# Designing a minibinder against a DUF86 domain protein

The target is a DUF86 domain-containing protein from Methanospirillum hungatei.

Target sequence: MTNKERIRNSIRLLDQYIDELNKIFPENYDEYKKSLIIRRSSERQIQIIIEQINDICAMLYRYVCSGIAGDELSILEKLSEHCLSTELCEKIRHMKGFRNILVHGYTSLNDALVYNNIFHGRAYIYQFMEEVEDCLKKLH

Starting binder sequence: SEVKRMANELYEELIEEGKSMSEEEAKEYYLEKLMEFFNEYMPGVLSEEEIEEIVDFLVNMMMLELAQ

Predicted complex (target, then binder):
Amino acid sequence: MTNKERIRNSIRLLDQYIDELNKIFPENYDEYKKSLIIRRSSERQIQIIIEQINDICAMLYRYVCSGIAGDELSILEKLSEHCLSTELCEKIRHMKGFRNILVHGYTSLNDALVYNNIFHGRAYIYQFMEEVEDCLKKLH
Amino acid sequence: SEVKRMANELYEELIEEGKSMSEEEAKEYYLEKLMEFFNEYMPGVLSEEEIEEIVDFLVNMMMLELAQ
């Protein structure tokens, strides 16, 4: 199995995870606020999604940026120079911070903040899948 | 845990204190205090990069809340 095929398989899994999120995540905040089950399952699902994005970024970095100088630059900084848009990489960095907050429970009192980050973050997950695929098409 | 409670209390305290500051002053204050907290209480639990990501996220959220 080629490196491109491995990354594409990971993208298909990411697509499955966001479809699952959409089945549970409500279109309005009132439904989200009222249901502990919806809140916890949504938090867990978005955590799984962001972890998958991080794994895809690591695979893409190794495939695209291997042997390139720049030890001071992070994975996302290197990807923004070669493959992914700067805007998207900024949103992924934001998502990584969000995931770390969810894991450690720092936002237990602000359900609206969590809801809005999930609600709006979905668009950037779709953009990520598109930009990774476009990057892979340019590589031979 | 007690560190998680302390972090939530700090977040709430900083939001309130920032209301009396300019936008620029509040942002610098939030960044300073959150970096200080996480570097003091999370060494060995979170990497330096993870701390920076958390703080950047929290500062962004605090600035949005302050603008309301």

Binding was never measured, and every structure and effect described here comes from computational prediction.

## A7L, N60Y and E65Y

In the starting binder, A7 (helix 1) grazes target Y106, N60 (helix 3) grazes target H94, and E65 (helix 3) has no stable partner. With all three changed, predicted affinity increases greatly, and this candidate becomes the reference.

L7 rests against target T107, while Y60 lies against target H94 and hydrogen-bonds to K91. Y65 makes no lasting contact. Larger side chains probably fill space left open at positions 7 and 60, although no single change can be credited.

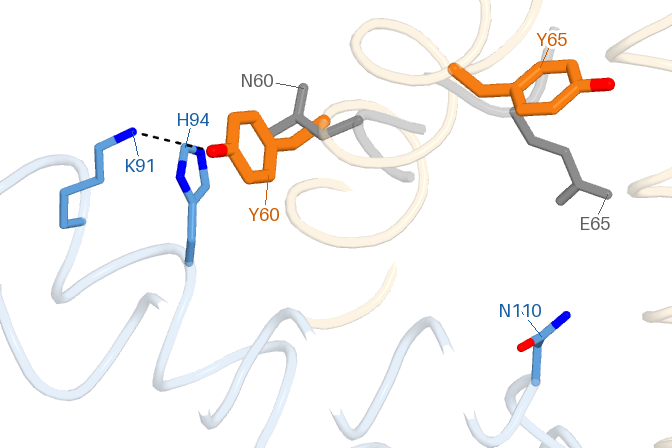
N60Y and E65Y with target K91, H94 and N110, showing old side chains in gray, new ones in orange and target residues in blue. The close-ups each come from a single predicted structure, whose polar contacts are dashed; only those that persist from model to model count as bonds in the text.

## M42Y, E53L and D56W

Binder M42 (helix 2) touches target Y106. On helix 3, E53 contacts target K96 and hydrogen-bonds to N100, and D56 forms a salt bridge with target R93. Predicted affinity is much lower for this candidate, so the reference stands.

Y42 still meets target Y106, L53 touches L73 and K96, and W56 lies against R93. Removing two carboxylates beside a basic patch, and with them the salt bridge and hydrogen bond, is a likely cost.

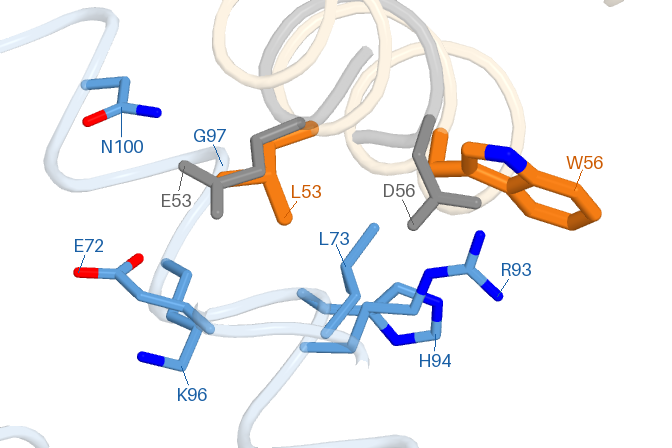
E53L and D56W with target residues including L73, R93, K96 and N100.

## K4G, L46M and F57L

Binder K4 (helix 1) hydrogen-bonds to the backbone of target G105 and touches Y106 and T107. The binder's loop residue L46 meets target H104 and Y106, and F57 (helix 3) spans target H94, G97, F98, I101 and N117. Predicted affinity is essentially unchanged, and the reference is kept.

G4 only brushes target Y106, M46 retains H104, and L57 retains F98. New contacts, such as binder Y11 with target I101, may offset the losses, or the phenylalanine may contribute less than its reach suggests.

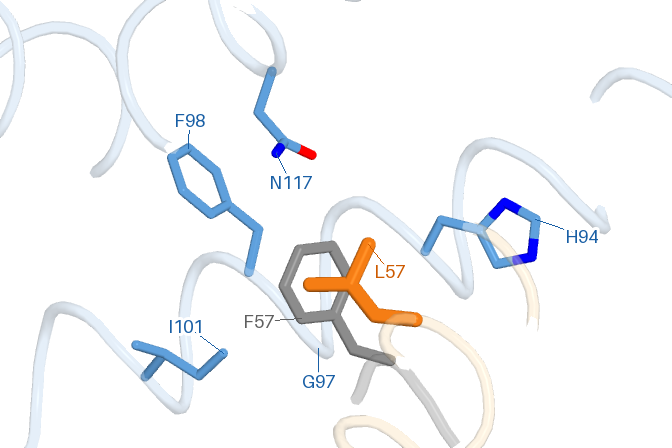
F57L with target H94, G97, F98, I101 and N117.

## K4H, E49A and E53R

This candidate replaces binder K4, bonded to the target's G105 backbone, and E53, which engages target K96 and N100. E49 (helix 3) has no regular partner. Predicted affinity decreases, and the changes are dropped.

H4 touches only target Y106, R53 touches only K96, and A49 remains free. Binder M42 and L46 also lose target Y106. An arginine beside the target's lysine may be unfavorable, though the changes are not separated.

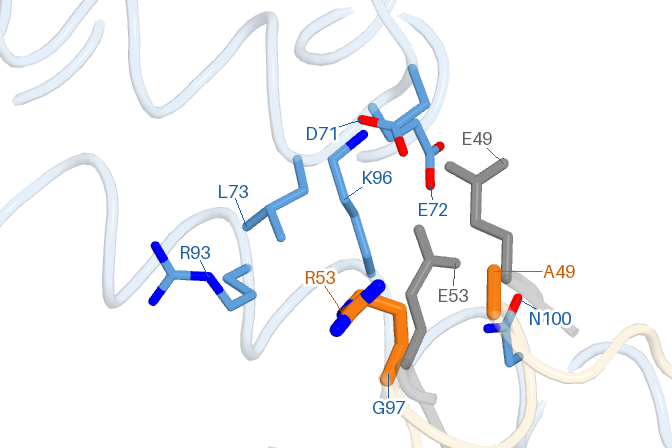
E53R and E49A with target residues including R93, K96 and N100.

## L46R, E50Q and M61H

In the reference, binder L46 lies against target H104 and Y106, E50 (helix 3) hydrogen-bonds to H104, and M61 (helix 3) touches L113 and N117. The candidate has about the same predicted affinity and is not adopted.

The binder shifts position. R46 now supplies a hydrogen bond to target H104, Q50 skims N100, and H61 keeps L113. Binder N8 and Y11 gain contact with target Y106 as M42 loses it, so gains and losses plausibly cancel.

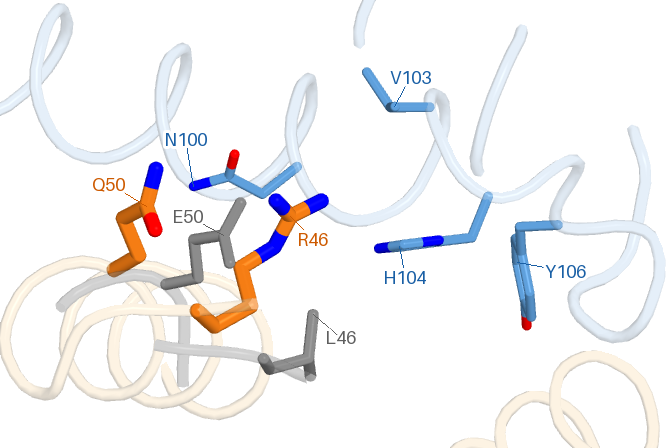
L46R and E50Q with target N100, V103, H104 and Y106.

## K4L, N8Q and E53D

On helix 1, binder K4 and N8 hydrogen-bond to the target's G105 backbone and T107, respectively. Binder E53 hydrogen-bonds to target N100. The changes lower predicted affinity, leaving the reference in place.

All three bonds disappear. L4 touches target Y106, Q8 touches L109, and D53 hardly reaches K96, G97 or N100. N8Q and E53D preserve chemistry but alter length, which suggests that these polar contacts depend on reach.

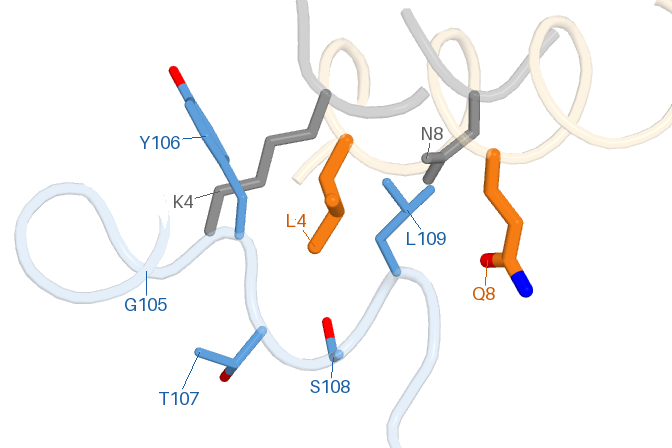
K4L and N8Q with the target loop from G105 to L109.

## F57A

This single change removes the binder ring that contacts target H94, G97, F98, I101 and N117. Predicted affinity increases, and F57A is carried forward.

A57 sits against target G97, and the binder settles into a new position. Binder M61 gains target F98 and I54 gains Y106, while Y60 exchanges its hydrogen bond to K91 for packing. Glycine has no side chain, so a small residue opposite it probably lets the helices fit together better. The intermediate-sized leucine gave no net gain, albeit alongside other changes.

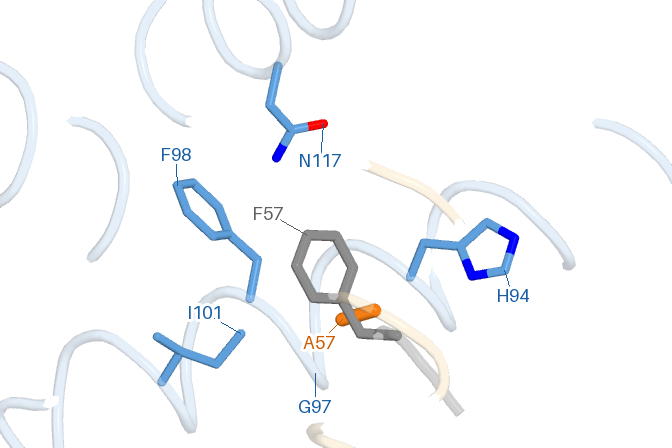
F57A with target H94, G97, F98, I101 and N117.

## K4F and Y65Q

Binder K4 still bonds to the target's G105 backbone and touches Y106. In the new reference, binder Y65 covers target A112, L113 and N116. Predicted affinity decreases sharply, and neither change is kept.

F4 only grazes target Y106 and S108, Q65 only grazes L113 and N116, and binder M62 loses L113. Uncovering this partly hydrophobic patch is a likely cause. Phenylalanine may also suit position 4 poorly, since the earlier candidate with glycine there lost the same bond without a net penalty.

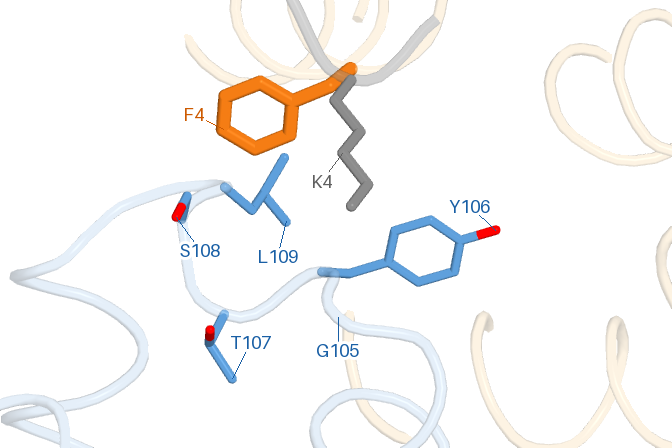
K4F with the target loop from G105 to L109.

## D56K, M61Q and L64R

All three positions lie on binder helix 3. D56 pairs with target R93 and hydrogen-bonds to H94, M61 touches F98, L113 and N117, and L64 touches H120. Predicted affinity is far lower, so the reference is retained.

The model cannot place this candidate reliably, and its contacts are unknown. A positive charge facing target R93 and the loss of two hydrophobic side chains could each contribute.

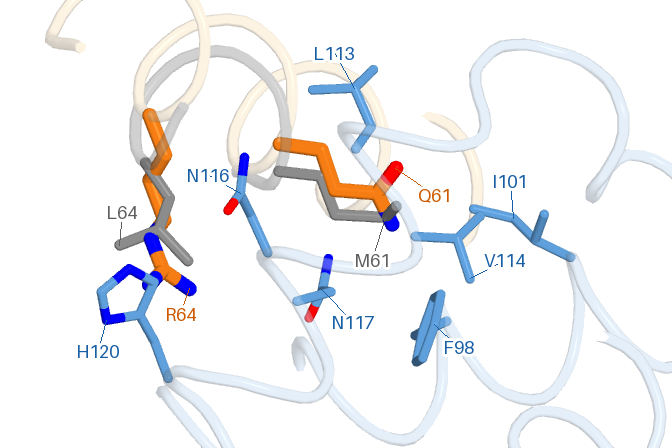
M61Q and L64R with target residues including F98, L113, N117 and H120.

## E12L, Y60N and Y65E

Binder E12 (helix 1) has no persistent target contact. Y60, against target K91 and H94, and Y65, against A112, L113 and N116, revert to their starting residues. A large decrease in predicted affinity follows, and the candidate is set aside.

No dependable binding position emerges. The result is consistent with one or both tyrosines supporting the interface, although an effect of E12L cannot be excluded.

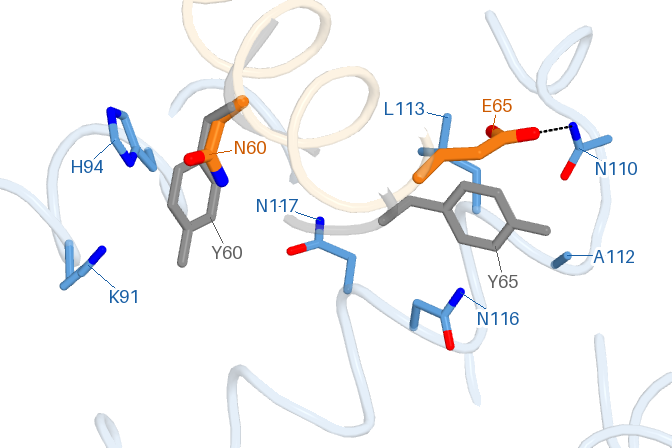
Y65E and Y60N with target residues including K91, H94, A112, L113 and N116.

## E32K and M42E

On binder helix 2, E32 makes no sustained contact and M42 touches target Y106. Predicted affinity is higher, making this candidate the reference.

Neither new side chain holds a target contact. Binder N8 gains hydrogen bonds to the target's G105 and T107 backbone and meets Y106, while E53 and D56 lose their bonds to target N100 and H94. The benefit may come indirectly from how helix 1 meets the target loop, but the contacts do not establish a cause.

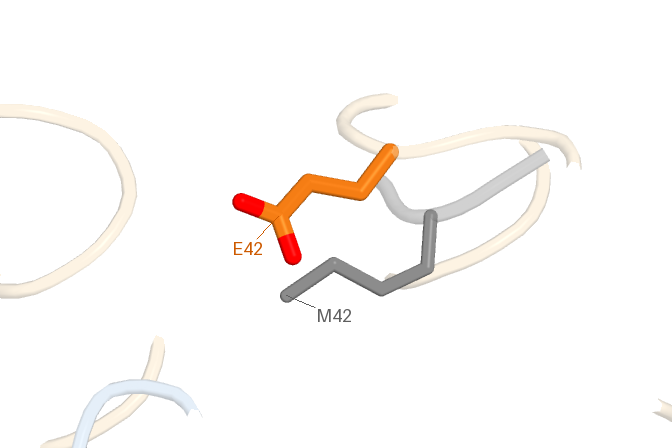
M42E, with the old binder overlaid on the new pose and no target residue near enough to draw.

## Y60F and M62N

Binder Y60 lies against target K91 and H94, and M62 (helix 3) touches target L113. Predicted affinity decreases substantially, and the reference stays.

The candidate's placement is too uncertain to assign contacts. Asparagine is a poor chemical match for the target's leucine, and the tyrosine hydroxyl may matter near K91, but the two effects cannot be distinguished.

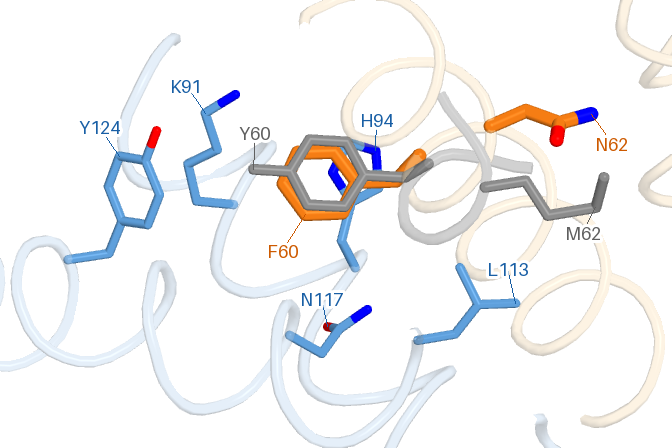
Y60F and M62N with target residues including K91, H94 and L113.

## N8E and M61R

Binder N8 hydrogen-bonds to the backbone of target G105, T107 and S108, among other contacts with that loop. Binder M61 touches target F98 and N117. This candidate has much lower predicted affinity and is discarded.

It yields no trustworthy complex. Glutamate lacks the amide that lets asparagine donate hydrogen bonds to backbone carbonyls, and arginine would bring a charge against target F98. Either could disrupt the fit.

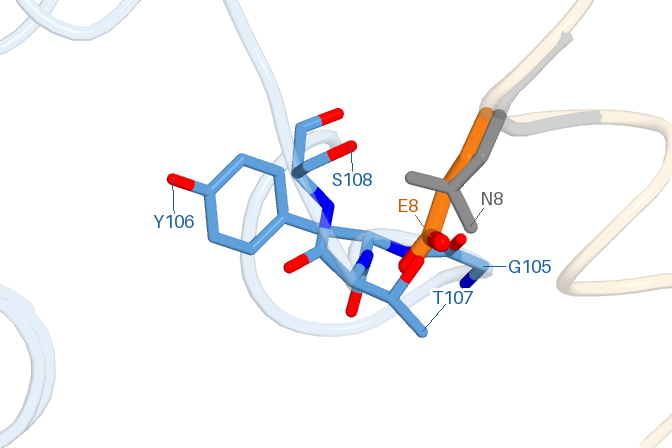
N8E, with the variant overlaid on the earlier design's pose, beside target G105, Y106, T107 and S108.

## R5E, P43S and M62I

Binder R5 (helix 1) and P43 (helix 2) have no stable target partners, while M62 touches target L113. Together the changes increase predicted affinity, and all enter the reference.

I62 keeps target L113, and E5 and S43 make no lasting contact. Helix 1 rearranges its contacts: K4 bonds to the target's H104 backbone, L7 meets Y106 and Y11 bonds to N110, while N8 loses several loop contacts. Isoleucine plausibly suits target L113, but the source of the gain is unresolved.

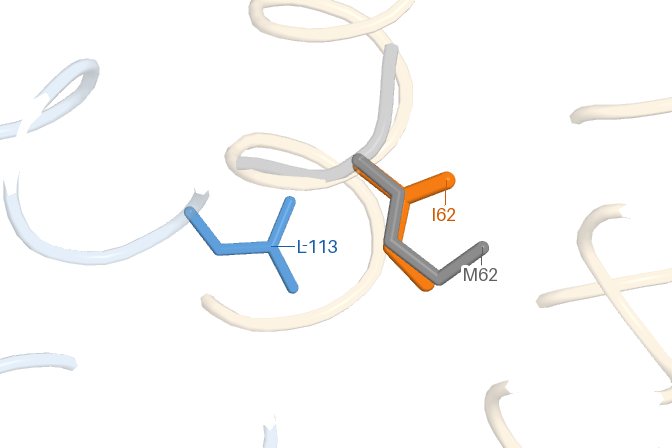
M62I with target L113.

## Y30M and E49R

Neither binder Y30 (helix 2) nor E49 (helix 3) touches the target consistently. Predicted affinity is higher with these changes, and the candidate replaces the reference.

M30 remains out of contact, and R49 lightly touches target D71 and E72. Binder E5 gains target L109, N8 bonds to N110, and Y11 switches its bond from N110 to the Y106 backbone. A positive charge near two acidic residues may help, though the contact is marginal.

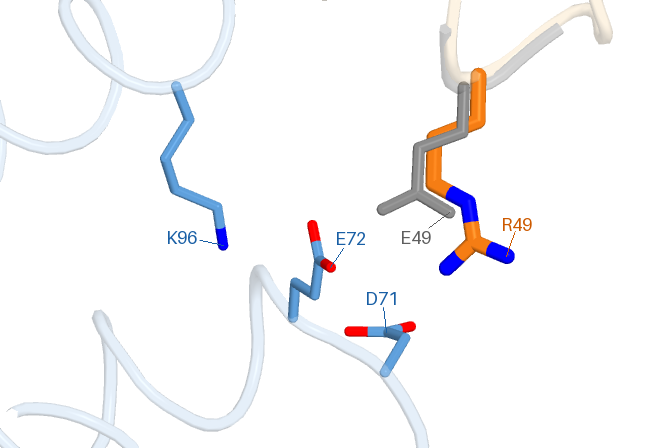
E49R with target D71, E72 and K96.

## L7Y, F38Y and I62L

Binder L7 and F38 (helix 2) both rest against target Y106, and I62 rests against L113. Predicted affinity is markedly lower, and the changes are rejected.

The model finds no reliable arrangement for the pair. Added bulk and hydroxyl groups may crowd target Y106, and leucine may fit position 62 less well than isoleucine or methionine.

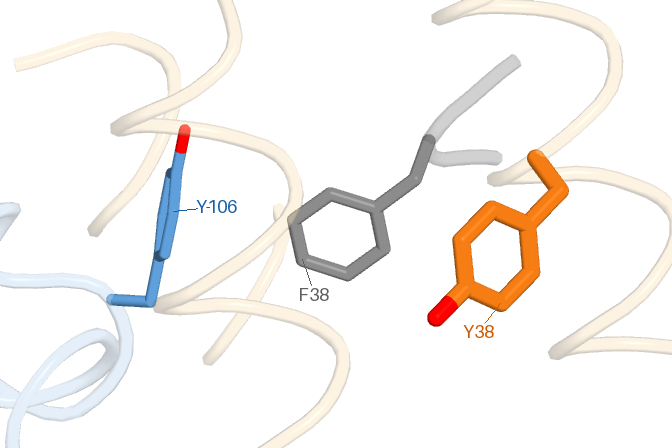
F38Y, with the variant overlaid on the earlier design's pose, beside target Y106.

## The final design and what the predictions favor

The best design is the reference obtained with Y30M and E49R. It carries R5E, A7L, Y30M, E32K, M42E, P43S, E49R, F57A, N60Y, M62I and E65Y. Its interface is modelled with confidence, and its predicted affinity is far higher than that of the starting binder.

Final binder sequence: SEVKEMLNELYEELIEEGKSMSEEEAKEYMLKKLMEFFNEYESGVLSEREIEEIVDALVYMIMLYLAQ

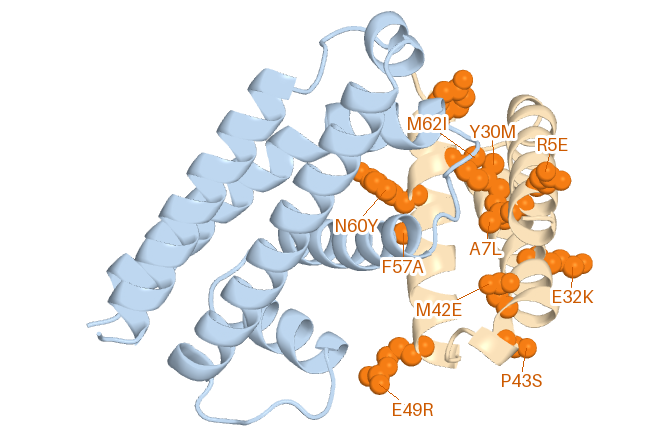
The final complex, with the target in pale blue, the binder in pale orange and side chains that differ from the start as orange spheres.

Along binder helix 3, the predictions favor a small residue at 57, opposite target G97, the only preference tested by a lone change. Around it they favor hydrophobic side chains: I54 and L58 against target I101, M61 against F98 and L113, I62 against L113, and L64 against H120. Tyrosines at 60 and 65 cover target K91 and H94 and the A112, L113 and N116 patch, respectively. An acidic residue at 56 pairs with target R93.

At the target's loop, the predictions favor surrounding Y106 with binder L7, F38, L46 and I54, joined by E42, which hydrogen-bonds to it in the final model. Binder K4, N8 and Y11 add hydrogen bonds to the target's H104 backbone, N110 and the Y106 backbone, respectively.

Changes to avoid, each seen only in combination, include removing the acid at 56, replacing either helix 3 tyrosine, placing glutamine or arginine at 61 or asparagine at 62, lengthening N8, and crowding target Y106 with additional aromatic bulk.